The nanobody covers a patch of strands and loops on a GCN5 family acetyltransferase from Sphingomonadaceae, a surface that mixes exposed hydrophobic side chains with charged ones. All structures here are computed, and every verdict on binding comes from a prediction of the interface, not a measurement.

Target: MAPQDVPTGRVATIITHLEMNEKPALPPVNSSLLLESWPNPAVEEYCALFRKVGEPWMWISRLLTAPDELEAILDDPAVEISIVRDGNQPVGFIELDFRVPGQCEIAFFGLVPSMNGKGHGRWMMNQALNLAWRDGIERVWLHTCTQDSPRALPFYQQCGFRIFKQQIDMIEDPRLTGHLPMSAAPHVPIIR

Starting nanobody: QVKLQESGGGLVQPGESLTLSCAVSVRVDDLFSAGWYRQAPGKQREMVASIGDSGNTYYLDSVKGRFTVSRDNTKNTVKLQMNSLKPEDTAIYYCNAIPFERSGATFYWGQGTQVTVSS

Computed backbone of the complex, before any changes:
Amino acid sequence: MAPQDVPTGRVATIITHLEMNEKPALPPVNSSLLLESWPNPAVEEYCALFRKVGEPWMWISRLLTAPDELEAILDDPAVEISIVRDGNQPVGFIELDFRVPGQCEIAFFGLVPSMNGKGHGRWMMNQALNLAWRDGIERVWLHTCTQDSPRALPFYQQCGFRIFKQQIDMIEDPRLTGHLPMSAAPHVPIIR
Amino acid sequence: QVKLQESGGGLVQPGESLTLSCAVSVRVDDLFSAGWYRQAPGKQREMVASIGDSGNTYYLDSVKGRFTVSRDNTKNTVKLQMNSLKPEDTAIYYCNAIPFERSGATFYWGQGTQVTVSS
Repeated sequence: MAPQDVPTGRVATIITHLEMNEKPALPPVNSSLLLESWPNPAVEEYCALFRKVGEPWMWISRLLTAPDELEAILDDPAVEISIVRDGNQPVGFIELDFRVPGQCEIAFFGLVPSMNGKGHGRWMMNQALNLAWRDGIERVWLHTCTQDSPRALPFYQQCGFRIFKQQIDMIEDPRLTGHLPMSAAPHVPIIR
Repeated sequence: QVKLQESGGGLVQPGESLTLSCAVSVRVDDLFSAGWYRQAPGKQREMVASIGDSGNTYYLDSVKGRFTVSRDNTKNTVKLQMNSLKPEDTAIYYCNAIPFERSGATFYWGQGTQVTVSS
């Protein structure tokens, strides 16, 4: 099969889906960060943090969701959001989606760039898995894509996730549509 | 974009059976979850049954043992077999599908099909 061109103005992505079917051993990991429940966050506050965490990795989906639809998701009791703080400063969040019975998706999981490389990822994953694995849950899953950090996929595998599905997608480059600044995701080439 | 079309609704007597079918515009293997919700007059929409990509099923307690959800990968359909129907099962039944997507779960819905069980 010959290579296919990525159309101008588009970004190609490979989406990798990972799962675990039982709670793994969670060795304790210390962190100076704090996790707290963030019930029913205001759309504007949620999107501000979503941008801070996700812009380096081209996170876009919640920013494309109409405000009323996003508010409904954020108000759904089966969608549980936790904020990560360094002292009083919001530095990340974890979004868990329980809307499908027996399953929990780790829908969003991340820290602002200043927290990268400081050993907090395993602590965050321990927090996420402790919240996700509750009575009735048979599967915890997530996805990552080629716009994410190159360390993300091996990190999830080291946490006990197994790959079960891959997909190819092409999206309009959100930096060219105006949804993200041109400085977002500097590791992703712009084809114009 | 996932399009869903229900069929098989109708009027039945208590104790009778009915099969609902939902044609799905994408391969059912590409769905993370598919299932059925219902809404009776004056009540909130509730999940009745679902089937996941691994074949695991969920049922509302009041229908467990009477209803069976299944999917047919060759026909790209999701089915709900409803046995021993009761007047309390009267509702509009909606097919629901959740595809695998890069941007989190999007719920897609059919138009609904009326099921009426005479009292």

Numbering runs sequentially along each chain, with no antibody scheme. At the start, CDR1 lies against the target's Val100, Gln103 and Trp141, CDR2 meets Pro101 and Arg139, and CDR3 spans a stretch that includes Ser61, Phe164 and Asp169. Each variant is built on the working design, the best so far, and compared with it.

The first variant combines F32V, D53E and G104L. The binder's Phe32 rests on the target's Val100, Gln103 and Trp141, Asp53 forms a salt bridge with Arg139, and Gly104 grazes Glu105 and His143. The model suggests that these substitutions lower affinity. No reliable pose emerges, and the loss cannot be assigned to any one of them.

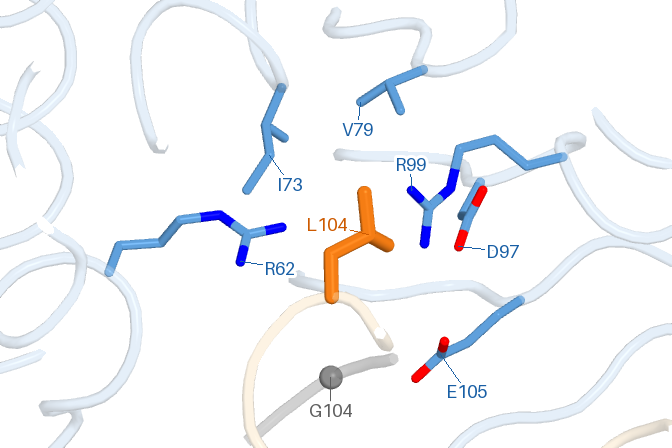
G104L near the target's Arg99 and Glu105, with the old side chain gray, the new one orange and target residues blue. The close-ups each come from a single predicted structure, whose polar contacts are dashed; a bond that most other predictions lack is treated as absent in the text.

F32Y, Y58R and F107Y alter three binder aromatics, which lie against the target's Val100, Gln103 and Trp141 (Phe32), Pro101 (Tyr58) and Arg99 (Phe107). Compared with the working design, they produce looser predicted binding. The complex is too uncertain to read. Each adds polarity at a packing contact, a possible but unproven cause.

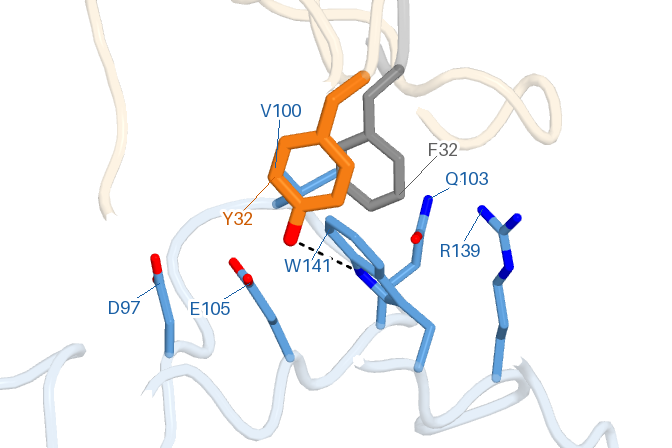
F32Y with the target's Val100, Gln103 and Trp141.

D53L acts alone on the binder aspartate paired with the target's Arg139. Predicted affinity is greatly reduced, and the model finds no convincing placement. Leucine is close to aspartate in size but uncharged, which suggests that the charge pairing helps locate the nanobody.

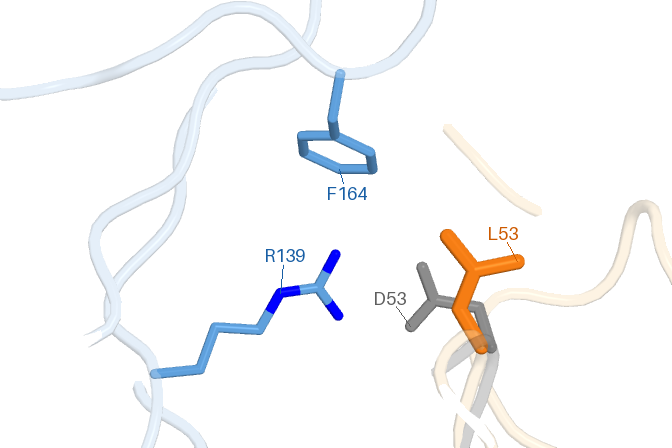
D53L, laid onto the earlier design's pose, beside the target's Arg139 and Phe164.

S33T, D53S and R102Q come together. The binder's Ser33 touches the target's Val100, Asp53 pairs with Arg139, and Arg102 lies along Ile15, Asp169 and Ile171 while its backbone hydrogen-bonds to His143. Modelled binding is much weaker, with no dependable pose. Losing the Asp53 charge could be enough, though the other substitutions may contribute.

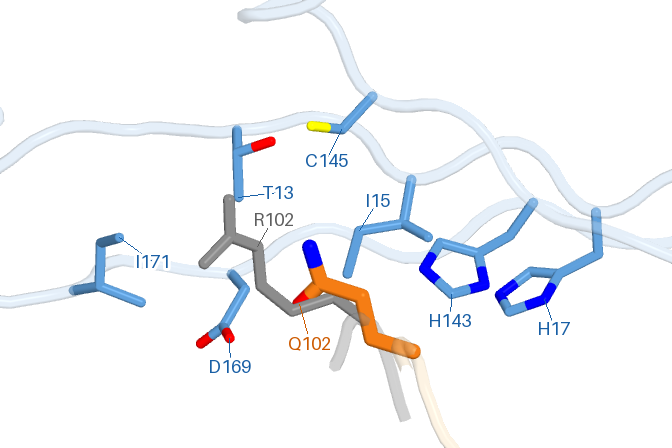
R102Q among the target's Ile15, His143, Asp169 and Ile171.

Following S33H, at the CDR1 serine that touches the target's Val100, the nanobody is expected to bind about as tightly as before. Histidine keeps that contact and adds none, so the site seems to have room for a ring without rewarding it. Ser33 stays.

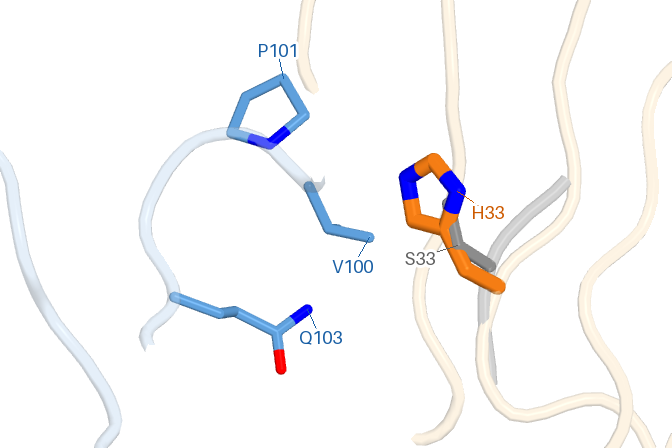
S33H beside the target's Val100 and Pro101.

D53Q, N56L and F100L change the binder's partner for the target's Arg139, an asparagine with no steady contact, and a ring lying on His17, Phe164 and Lys165. Given all three, the nanobody is predicted to bind far worse. It has no trustworthy pose. Glutamine can hydrogen-bond but lacks aspartate's charge, a plausible cause that this combination cannot isolate.

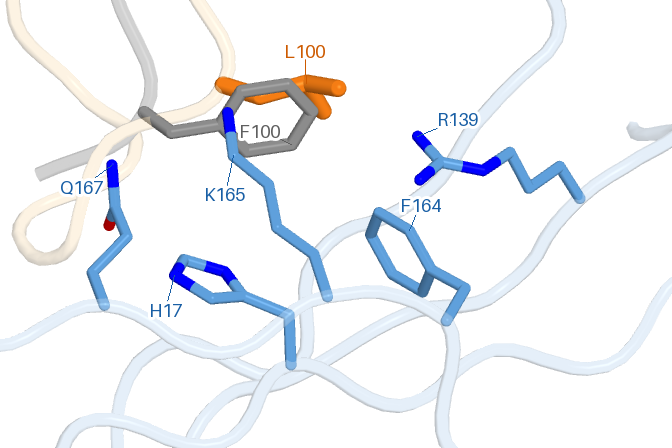
F100L facing the target's His17, Phe164 and Lys165.

D53W puts a large aromatic in place of the binder aspartate that pairs with the target's Arg139. The model suggests that this leaves affinity far lower, and it settles on no clear arrangement. Tryptophan can stack against arginine, but here that apparently cannot replace a compact carboxylate.

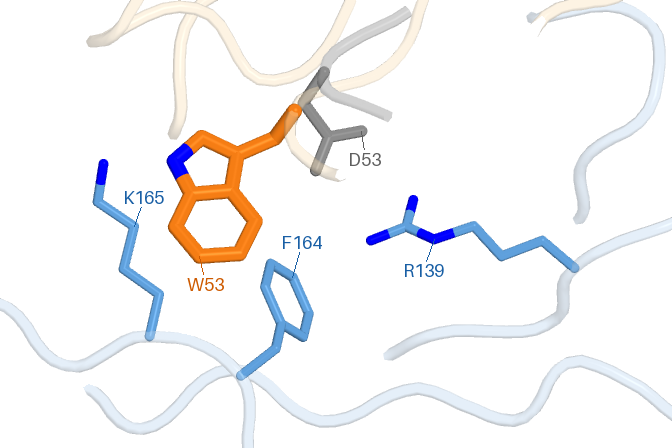
D53W near the target's Arg139, Phe164 and Lys165.

D29Y and S50Y enlarge binder residues that only brush the target's Lys165 and Pro101, while F32N replaces the ring on Val100, Gln103 and Trp141. Together they produce much looser predicted binding. Without a credible pose, crowding by the tyrosines and lost hydrophobic packing both remain possible. The starting sequence is still the working design.

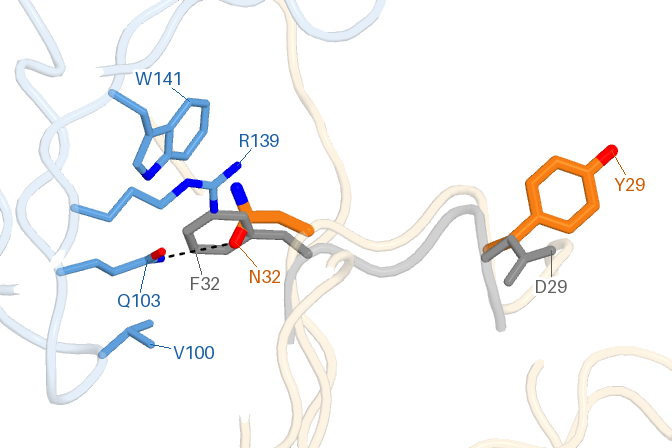
F32N and D29Y, shown with the target's Val100, Gln103, Arg139 and Trp141.

F32L changes only that CDR1 ring on the target's Val100, Gln103 and Trp141. Predicted affinity is greatly improved. Leucine keeps Gln103 and Trp141 but gives up Val100, which the binder's Ile98 now covers, and Tyr58 gains contact with Gly102 and a hydrogen bond to Glu138. A smaller, still hydrophobic side chain may let neighbouring residues seat better. Valine, tyrosine and asparagine appeared only in combinations, so their own effects are unknown. F32L enters the working design.

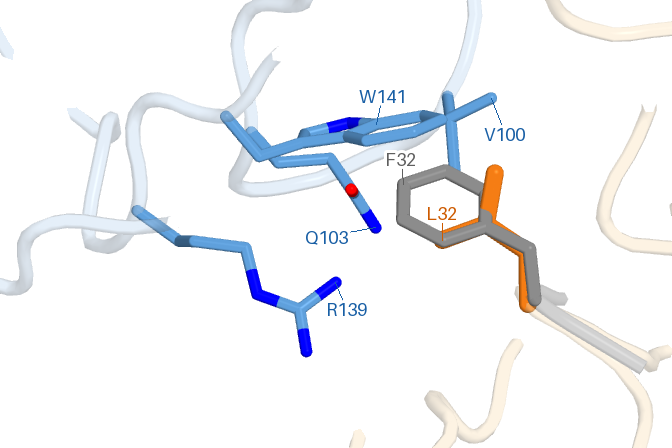
F32L against the target's Gln103 and Trp141, with Val100 nearby.

R102D reverses the charge of a CDR3 arginine that now forms a salt bridge with the target's Asp169, lies on Ile15 and Ile171, and hydrogen-bonds to His143 through its backbone. Computed binding is weaker. Aspartate retains Ile15 and the backbone bond but loses Asp169 and Ile171. A short acid probably suits neither the nearby negative charge nor the reach required, and Arg102 is kept.

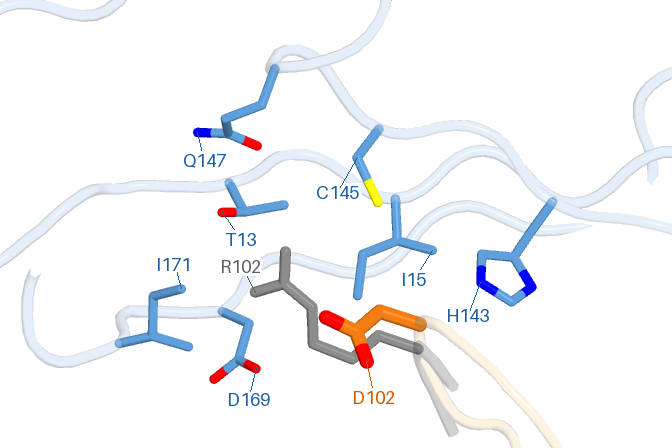
R102D with the target's Ile15, His143, Asp169 and Ile171.

Following A105L, at a CDR3 alanine whose backbone hydrogen-bonds to the target's Arg99, the nanobody is expected to bind more tightly. Leucine reaches Trp141, while the backbone bond, the Ile98 contact with Val100 and the Arg102 salt bridge drop out. Covering more of the tryptophan's hydrophobic surface seems to outweigh those losses. A105L is carried forward.

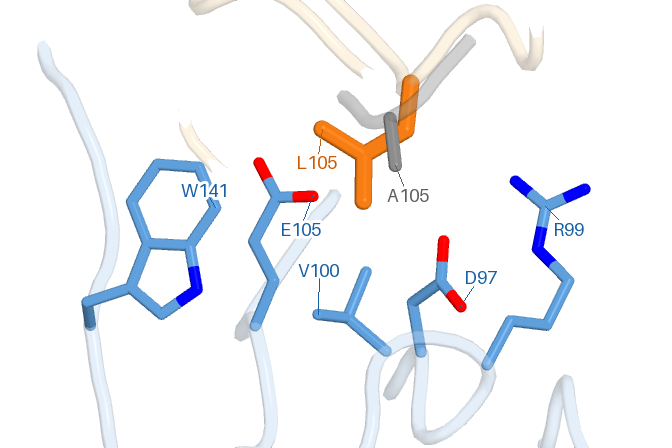
A105L near the target's Arg99 and Trp141.

If given F100E, which replaces the CDR3 ring on the target's His17, Phe164 and Lys165, the nanobody is predicted to bind about as well. Glutamate forms a salt bridge with Lys165 and the pose shifts. The binder's Leu32 moves off Trp141 and joins Ser33 on Val100, framework Met47 moves from Pro101 to Arg99, and Asp53 loses its bridge to Arg139. The new contacts appear only to offset the old, so Phe100 remains.

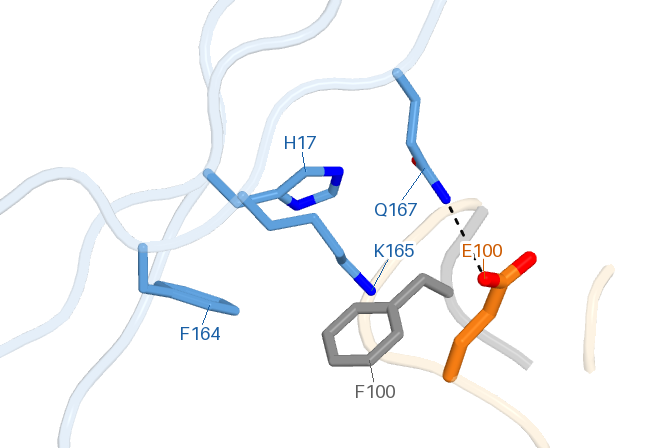
F100E beside the target's His17, Phe164 and Lys165.

G52A, Y58M and S103F are applied together. The binder's Gly52 has no steady contact, Tyr58 lies on the target's Pro101, Gly102 and Glu138 with a hydrogen bond to the glutamate, and Ser103 now touches Phe108. The model suggests that the set raises affinity. Ala52 grazes Gln103, Met58 keeps Pro101 and Gly102, and Phe103 settles on the helical residues Ile60, Ser61 and Leu64. Hydrogen bonds to Glu138 from binder positions 56 and 58 disappear, while Ser50 gains Pro101, Ile98 regains Val100 and Arg102 touches Asp169 again. The added hydrophobic packing on the helix is an attractive explanation, but no variant isolates it. All three join the working design.

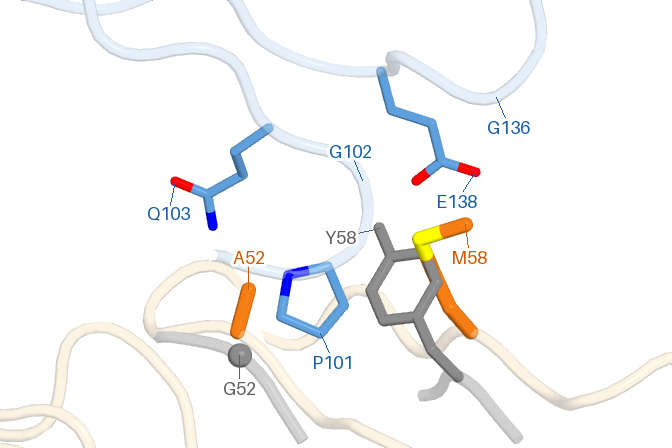
Y58M and G52A by the target's Pro101, Gly102, Gln103 and Glu138.

G104Q adds a side chain at a CDR3 glycine with no steady target contact. Compared with the working design, it produces roughly equivalent predicted binding. Glutamine hydrogen-bonds to the target's Thr65 and Glu69, and Arg102 picks up Thr13, but Arg102 leaves Ile171 and Phe103 leaves Leu64. The polar gains may simply be paid for in lost packing. Gly104 is retained.

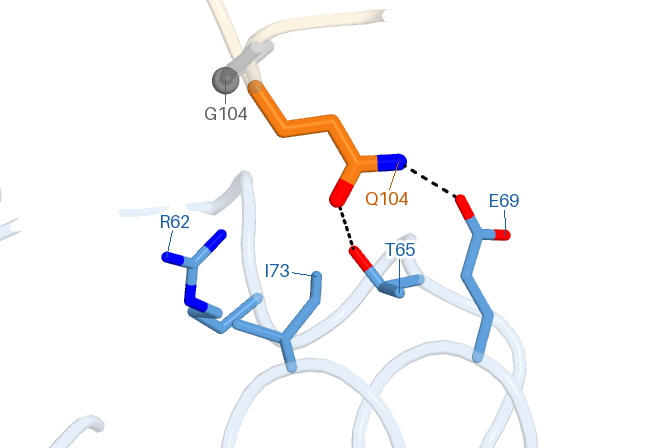
G104Q with the target's Thr65 and Glu69.

S33A removes the hydroxyl from a CDR1 serine that by now only skims the target's Val100 and Pro101. Predicted affinity is essentially unchanged. Alanine still brushes Val100, which the binder's Phe107 now also contacts. As with histidine, the result suggests that little depends on this side chain, and the substitution is not adopted.

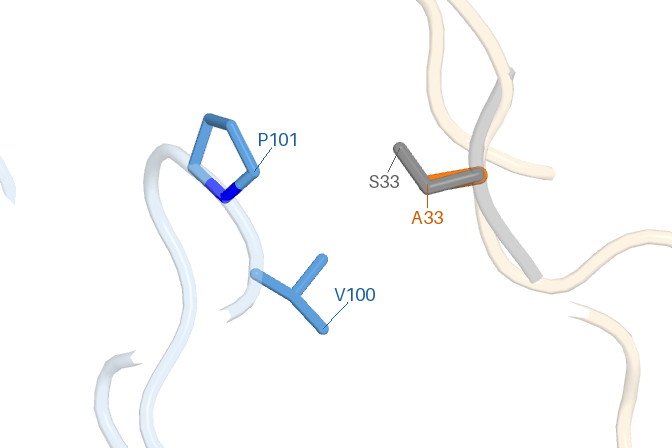
S33A next to the target's Val100 and Pro101.

The best design overall carries F32L, G52A, Y58M, S103F and A105L. It has a confidently modelled interface and is predicted to bind far better than the start.

Final nanobody: QVKLQESGGGLVQPGESLTLSCAVSVRVDDLLSAGWYRQAPGKQREMVASIADSGNTMYLDSVKGRFTVSRDNTKNTVKLQMNSLKPEDTAIYYCNAIPFERFGLTFYWGQGTQVTVSS

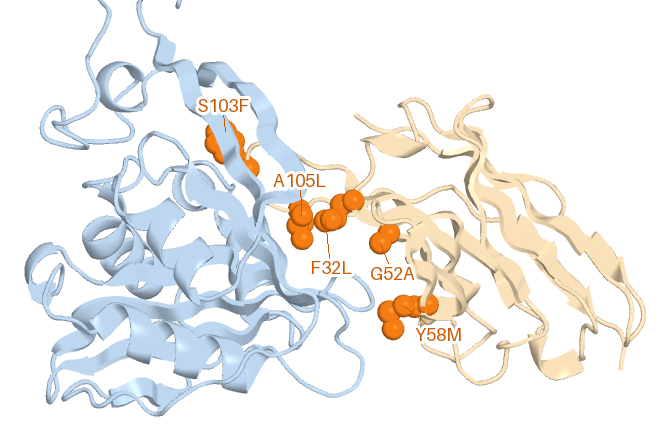
The final complex, with the target pale blue, the binder pale orange and side chains that differ from the start as orange spheres.

For this target, the predictions favor hydrophobic packing flanked by two charge pairs. The target's Trp141 is best served by leucines at binder positions 32 and 105. Its loop from Arg99 to Gly102 takes the binder's Phe107, Ile98, Met47, Ser50 and Met58, and its helical patch at Ile60 and Leu64 accepts Phe103, although positions 52, 58 and 103 are supported only as a set. The charge pairs are the binder's Asp53 with Arg139 and its Arg102 with Asp169. Phe100 covers His17, Phe164 and Lys165, where glutamate does about as well in a shifted pose. Histidine or alanine at position 33 and glutamine at 104 bring no predicted gain. The changes to avoid are an acid at 102 and the replacement of Asp53, especially by a hydrophobic residue, since every variant without that aspartate is predicted to bind worse.